# Minibinder changes against Pseudomonas amygdali flavin reductase

A methionine on a helix, with an aspartate one turn before it, marks this site on flavin reductase from Pseudomonas amygdali. All structures and binding outcomes here were predicted from modeled complexes, not measured.

Target: MDQQKGFRNALGAFATGVTVVTAVTTAGEKIGLTANSFSSVSLSPQLVQVSIARSLRSFPLLSEVESFAINLLSEDQLDLCMRFAKQGEDKWQGLEVEPSEAGAVLLPGRLGHFDCRVWARYDGGDHLILVGEVLNYHVCPNAAPLLFYKGCFQQFAKIA

Starting binder, 81 residues: GEFENFAEEVYSLFGDMDPEEFLRFMEENPEIRDRYSPEQMRQFEYFVENAEGESFKEYFSQFDFNQLFPNGFFSSDDFFQ

Predicted structure:
């Protein structure tokens, strides 16, 4: 208990952006979850990764998908961040989305995205390391990221 | 300090409060309120607006924080007794 708290606090010293990982099952069910474990892996081939907790209700479905998207959240998207961190099924109601070329889901207003096919899955202890080969990507040049640092969501400072 | 993580601090110090109790506490204790940065105060405002009368512990219980922030949010074990 105390060891995990100390470790989480130490990990929190590393500032991250925030993402929503999305996919669609073969039955057409949309999956979405907030994560801050996104990182780059390789330039050739173009690979990225995200770590997915095995305790997720959606974990069995994520283990079967062949494609997924990383949606980078913009600084004004704390509501979307919290929406995809909730338990339950109202995540998608009323949300205007579009399909990615690889068959995942692209969220509105995002900072950007990486559209991936699954490259590999590796054991990461209580998480699965999901590696994606990037098929296409886009980043909005005028948007700023939602940031997470020491348990607090932050925005870029703007010079007035 | 004992609270190196803001989300953990919110849970530990204010978790049993609903939004009305929290706002009253901060109004009555400006020296405590003044300890928080503008970013932290915006986060409190977000929680106040979205908890809708529930305590912050109850509000936070609807999230799967292990999947969201393995490196900086509440332990799920704290919610289940």
């Amino acid at each position: 208990m105390d060891q995990q708290k100390g470790f989480r606090n130490a990990l929190g010293a590393f500032a991250t952006g925030v993402t929503v990982v999305t996919a669609v099952t073969t039955a057409g069910e949309k999956i979405g979850l907030t994560a801050n474990s996104f990182s780059s892996v390789s330039l050739s081939p173009q690979l990225v990764q995200v770590s997915i907790a095995r305790s997720l209700r959606s974990f069995p479905l994520l283990s079967e998908v062949e494609s997924f998207a990383i949606n980078l959240l913009s600084e004004d998207q704390l509501d979307l961040c919290m929406r995809f961190a909730k338990q339950g099924e109202d995540k998608w109601q009323g949300l205007e989305v579009e399909p990615s070329e690889a068959g995942a889901v692209l969220l509105p207003g995002r900072l950007g995205h990486f559209d991936c096919r699954v490259w590999a899955r590796y054991d990461g202890g209580d998480h699965l390391i999901l590696v994606g080969e990037v098929l296409n990507y886009h980043v909005c040049p005028n948007a700023a990221p939602l940031l997470f640092y020491k348990g607090c969501f932050q925005q870029f400072a703007k010079i007035a | 300090g004992e609270f190196e993580n803001f989300a953990e601090e919110v849970y530990s110090l204010f978790g049993d409060m609903d939004p009305e109790e929290f706002l009253r506490f901060m109004e009555e204790n400006p020296e405590i309120r003044d300890r928080y940065s503008p970013e932290q105060m915006r986060q409190f405002e977000y929680f106040v607006e979205n908890a809708e009368g529930e305590s912050f512990k109850e509000y936070f219980s609807q999230f799967d924080f292990n999947q969201l922030f393995p490196n900086g949010f509440f332990s799920s074990d704290d919610f289940f007794q």

Each mutant was compared with the template, meaning the best design so far. Changes always refer to binder residues.

## E39R, F63K, S75Y

This mutant was predicted to bind far more loosely than the template and had no reliable pose. Loop residue Phe63 had rested on target Met82, Ala85 and Lys86, a patch likely unsuited to lysine's charge. Glu39 had only grazed the target and Ser75 had no steady contact, though either change could have contributed.

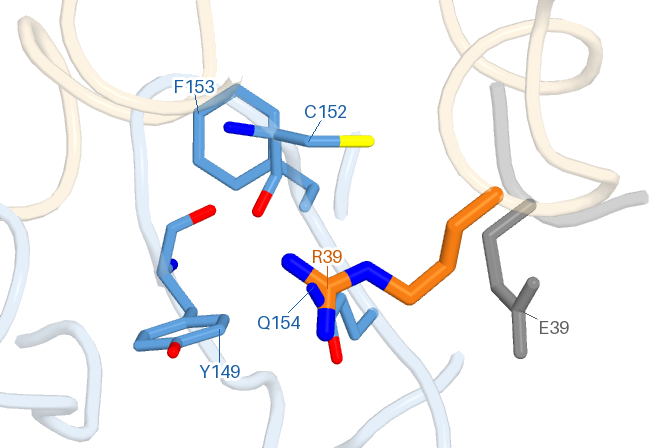
E39R on the earlier pose near target Cys152 and Gln154, with old side chains gray, new ones orange and target residues blue. Each close-up shows one of several predicted models, with close polar atoms joined by dashes; the discussion ignores those that don't recur across predictions.

## F69P, D78E

By the model's reckoning, this was a weaker binder, with no dependable placement. Loop residue Phe69 had lain against target Asn36, Phe148 and Phe153, whereas Asp78 had no steady partner. Proline may have cost aromatic packing or constrained the loop.

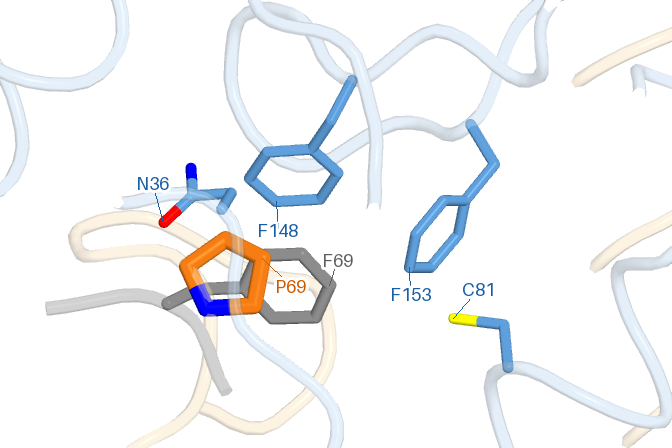
F69P near target Asn36, Phe148 and Phe153.

## Q43N, N50K, L68M

With these changes, predicted binding came out stronger, and the mutant became the template. On helix 4, the shorter Asn43 kept the hydrogen bond to the target's Phe153 backbone and added packing there. Lys50 formed a salt bridge with target Asp79, where asparagine had made no steady contact. Loop residue Met68 only brushed the target, giving up leucine's packing on Thr34 and Ala85. Helix 4 therefore seemed the likelier source of the gain.

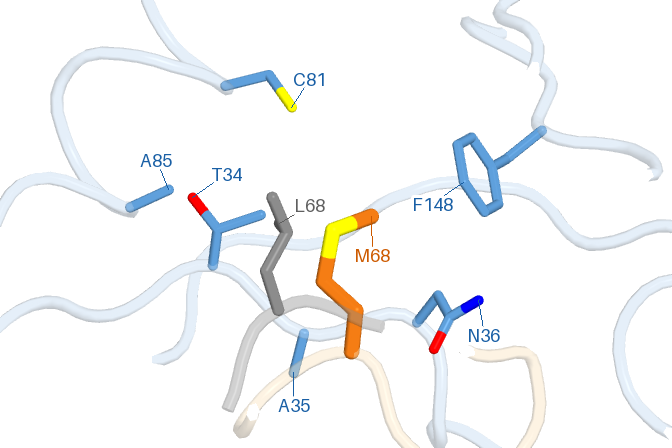
L68M near target Thr34, Asn36 and Ala85.

## F6Y, D64S, P70D

The modeled mutant bound more loosely, in a shifted pose. On helix 1, Tyr6 lost phenylalanine's packing on target Cys152 and its backbone bond to Lys150, a plausible cost. In the loop, Ser64 preserved the backbone bond to target Ala85, and Asp70 settled against target Arg8.

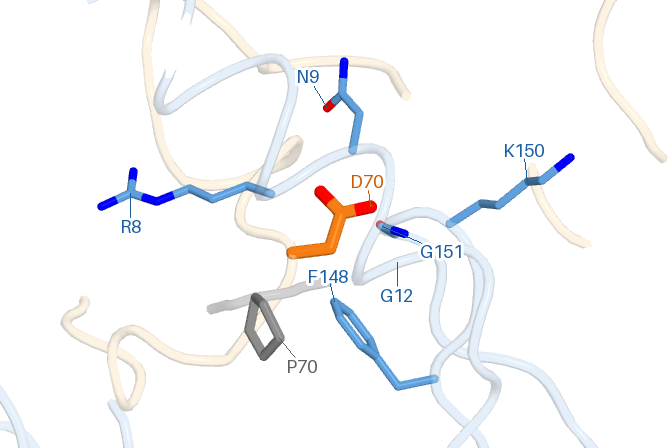
P70D near target Arg8, with the old binder laid onto the new pose.

## E8G, F47S, F63M

The model rated this a far weaker binder and could not place it reliably. Glu8 on helix 1 had packed on target Lys5 and hydrogen-bonded to Asn9, which a glycine has no side chain to do. Rings also disappeared at positions 47 and 63, both near target Met82, so the cause remained unresolved.

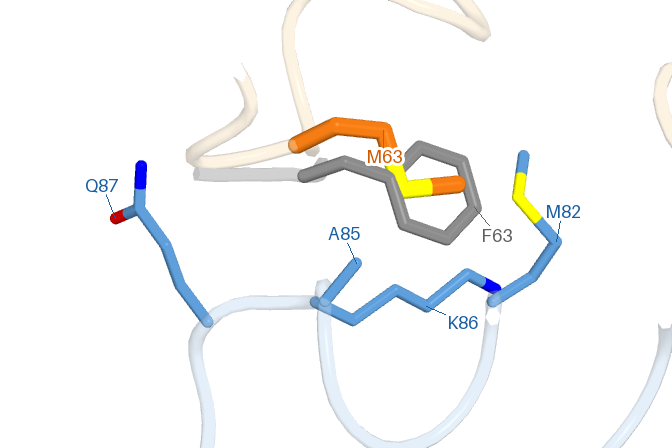
F63M near target Met82, Ala85 and Lys86.

## E8D, F63Q

With this pair, computed binding was far weaker, and no clear pose emerged. Aspartate kept the charge at position 8 but shortened its reach toward target Lys5 and Asn9. Polar glutamine was probably a poor substitute for a ring against target Met82.

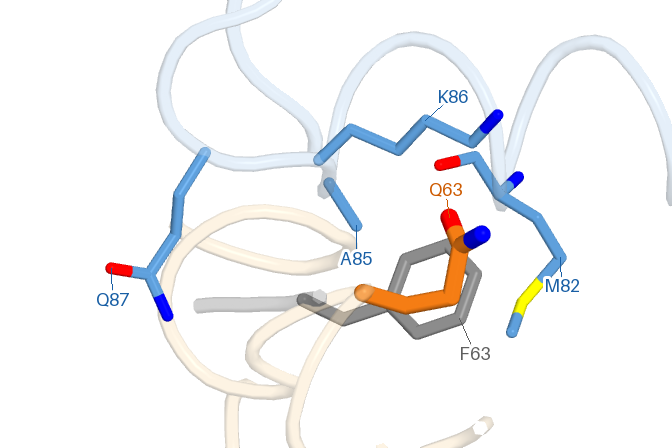
F63Q on the earlier pose near target Met82, Ala85 and Lys86.

## A7S, E39D, F63Y

This mutant was predicted to bind much like the template, which was retained. Tyr63 kept the packing on target Met82, Ala85 and Lys86, suggesting that either ring suited the patch. Ser7 and Asp39 added hydrogen bonds to the target backbone at Gly151 and Gln155, without net benefit.

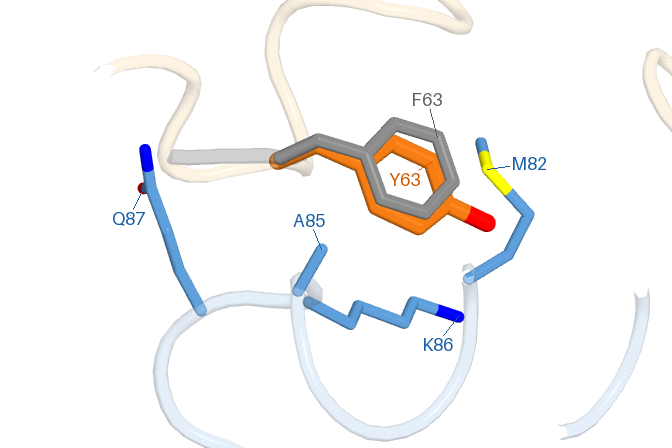
F63Y near target Met82, Lys86 and Gln87.

## E8D, D64Y, F73L

By the model's reckoning, binding was far weaker, with no credible pose. Loop residue Phe73 had covered target Phe148, Gly151 and Phe153, and Asp64 had lain against Gln87. A smaller leucine, a bulky tyrosine or the shortened acid at position 8 could each have disturbed the fit.

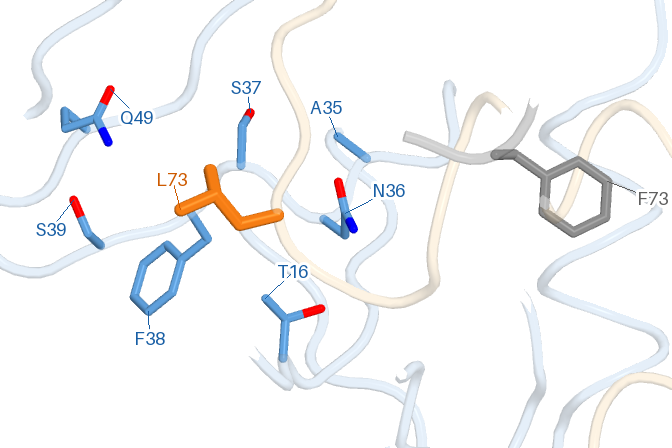
F73L on the earlier pose, with target Ala35, Asn36 and Ser37 drawn.

## N5A, E8M, E39L

With these changes, predicted binding came out weaker. Ala5 lost its light contacts, while Met8 merely brushed target Lys5 and lost the bond to Asn9. Leu39 added packing on target Cys152, but binder Phe6 lost its backbone bond to Lys150. Helix 1 appeared to have loosened.

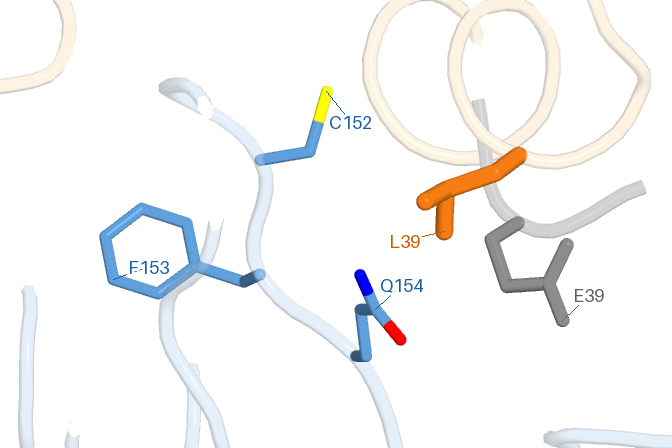
E39L near target Cys152 and Gln154.

## N43K, F47Y, Q67F

The mutant was modeled as binding far more loosely and lacked a trustworthy pose. Asn43 had bonded to the target's Phe153 backbone, Phe47 had grazed Met82, and Gln67 had touched Leu33 and Leu56. All the replacements were larger, so crowding was one possible explanation.

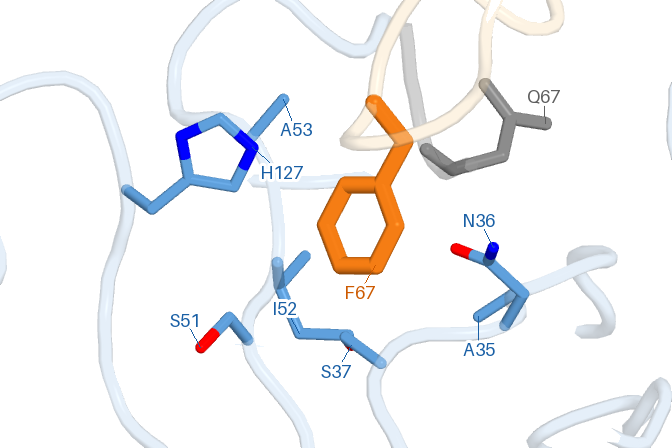
Q67F near target Ser51, Ile52 and Ala53.

## K50G, P70A, F73I

The model judged this a weaker binder. Gly50 gave up the salt bridge to target Asp79, and Ile73 lost the ring's packing on target Phe148, Gly151 and Phe153. These losses apparently outweighed a new bond from the Ala70 backbone to target Asn36.

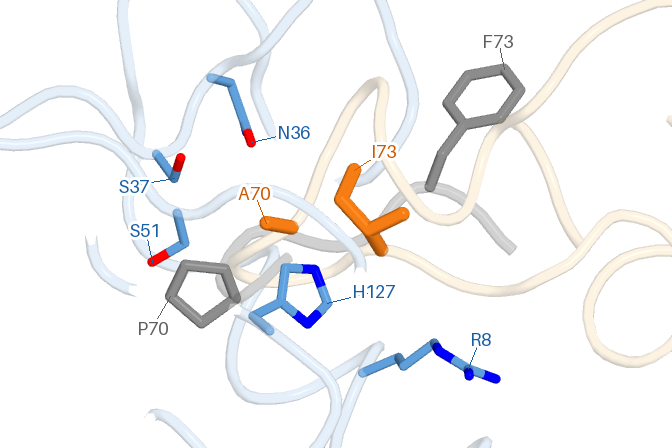
F73I and P70A near target Arg8 and Asn36, with the old binder laid onto the new pose.

## E4H, F69M

With this pair, computed binding about equaled the template's, and neither change was kept. His4 stayed marginal, as glutamate had been. Phe69 had only skimmed the target in this template; flexible Met69 reached target Ser37 and His127, but without an overall gain.

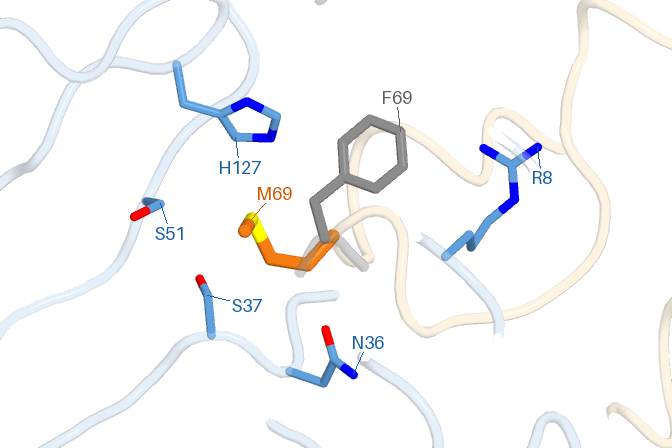
F69M near target Ser37 and His127.

## E39S, Q67N, G72P

This mutant was predicted to bind more tightly and became the template. Gln67 had only packed against the target, whereas the shorter amide of Asn67 hydrogen-bonded to the strand backbone at target Ser51 and Ala53. Pro72 packed on target Phe148 as binder Phe73 left it, and may have stiffened the loop. Ser39 stayed against target Gln154. No single change could be credited.

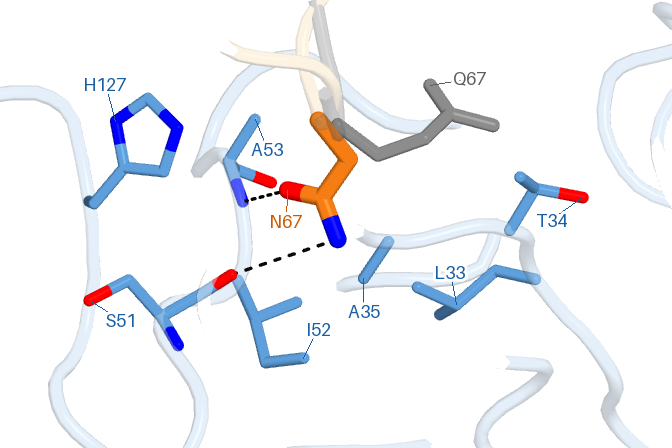
Q67N near target Ser51, Ile52 and Ala53.

## N43E, M68L

By the model's reckoning, this was a far weaker binder. Glu43 still bonded to the target's Phe153 backbone, and Leu68 packed much as methionine had around target Ala35 and Phe148. Binder Asn67 lost several contacts, but that hardly explained so large a drop.

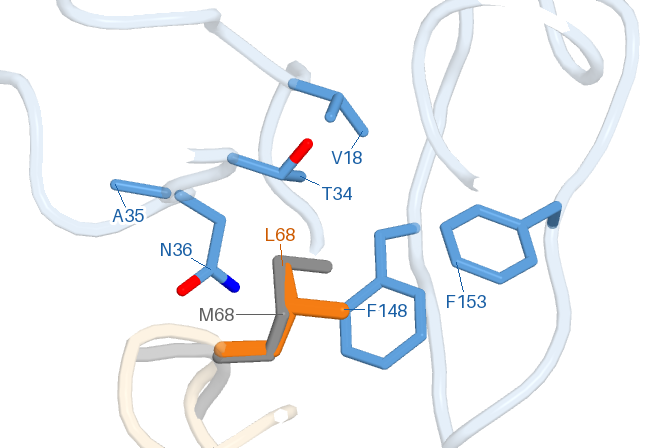
M68L near target Ala35, Phe148 and Phe153.

## P70A, F74Y

With these loop changes, predicted binding was about equal, and the template stood. Ala70 traded proline's packing on target Arg8, Gly12 and Phe148 for Leu11, while Tyr74 had no steady contact. Proline thus seemed dispensable at position 70.

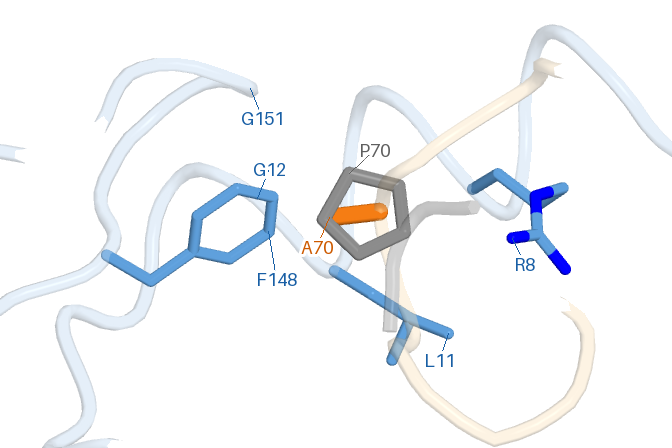
P70A near target Arg8, Leu11 and Phe148.

## N66S, F79L

The modeled mutant bound about as well as the template and was not kept. Ser66 preserved the hydrogen bond to target His127, consistent with that bond using the binder's backbone. Neither residue at position 79 touched the target steadily.

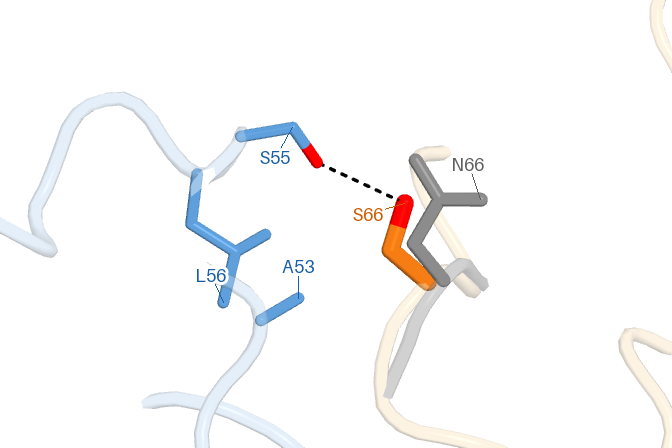
N66S with target Ala53, Ser55 and Leu56.

## A7M, N66S, P70G

The model rated this a stronger binder, making it the template. The longer Met7 packed on target Gly151, which alanine had only grazed. Ser66 kept its backbone bond, while Gly70 made lighter contact than proline. Binder Met68 gained packing on target Phe153, although Asn67 lost contacts. Since N66S had appeared in a neutral mutant, the other changes were likelier contributors.

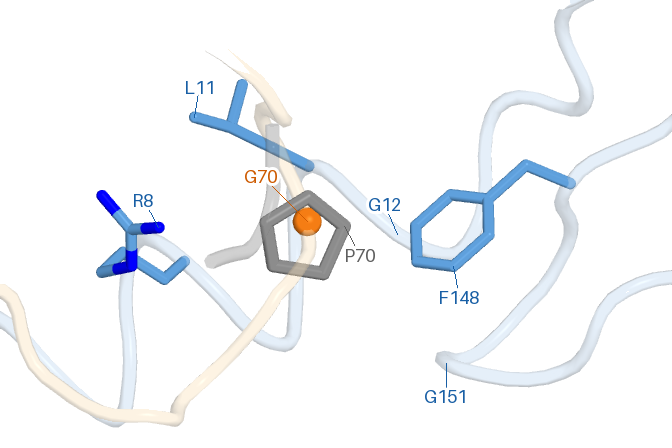
P70G near target Arg8, Gly12 and Phe148.

## F73D, S75N

With this pair, predicted binding came out stronger, and both changes were kept. Neither loop position touched the target steadily before or after, so any benefit was probably indirect. Binder Glu8 formed a salt bridge with target Arg8, and Glu4 took over the hydrogen bond to Asn9.

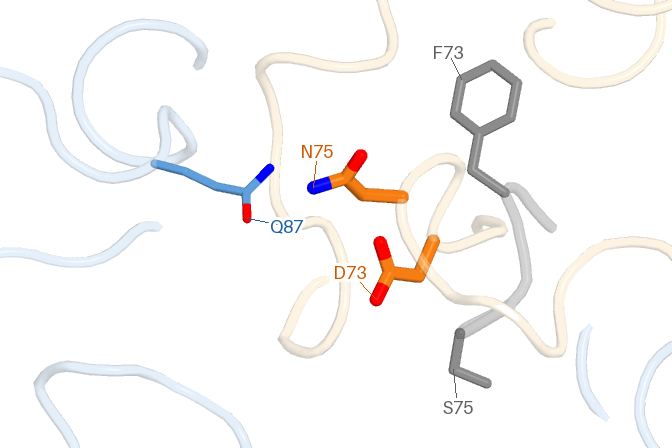
F73D and S75N with target Gln87, with the old binder laid onto the new pose.

## Final design

The F73D, S75N mutant was the best overall, with a confidently modeled interface and far stronger predicted binding than the starting design. It also carried A7M, E39S, Q43N, N50K, N66S, Q67N, L68M, P70G and G72P.

Final sequence: GEFENFMEEVYSLFGDMDPEEFLRFMEENPEIRDRYSPSQMRNFEYFVEKAEGESFKEYFSQFDFSNMFGNPDFNSDDFFQ

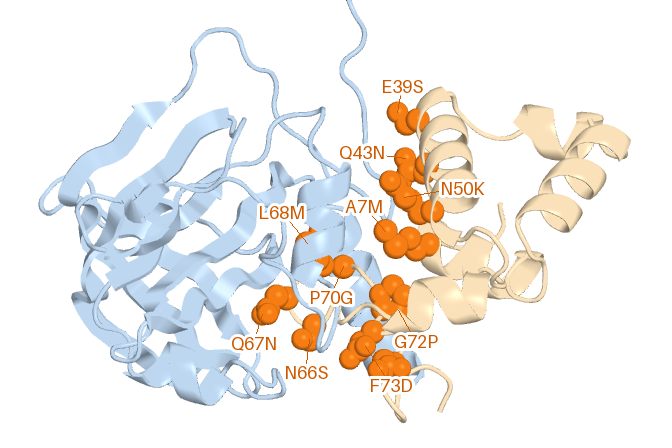
The final complex, target pale blue and binder pale orange, with changed side chains as orange spheres.

## What the target wants

The predictions favored an aromatic ring at binder position 63 against target Met82, Ala85 and Lys86. They also favored Glu8 facing target Lys5 and Arg8, Lys50 paired with Asp79, and short amides at positions 43 and 67 bonding to the target backbone. Phe6 on target Cys152, Tyr46 on Met82 and Met68 against Phe148 supplied nonpolar packing, while positions 64 and 66 bonded through their backbones and tolerated serine's smaller side chain without losing those bonds.

The predictions disfavored nonaromatic residues at 63, replacing Glu8, charges at 43 and proline at 69. Phe73 became expendable only after it had left the interface. Because every mutant combined changes, these preferences remained inferences.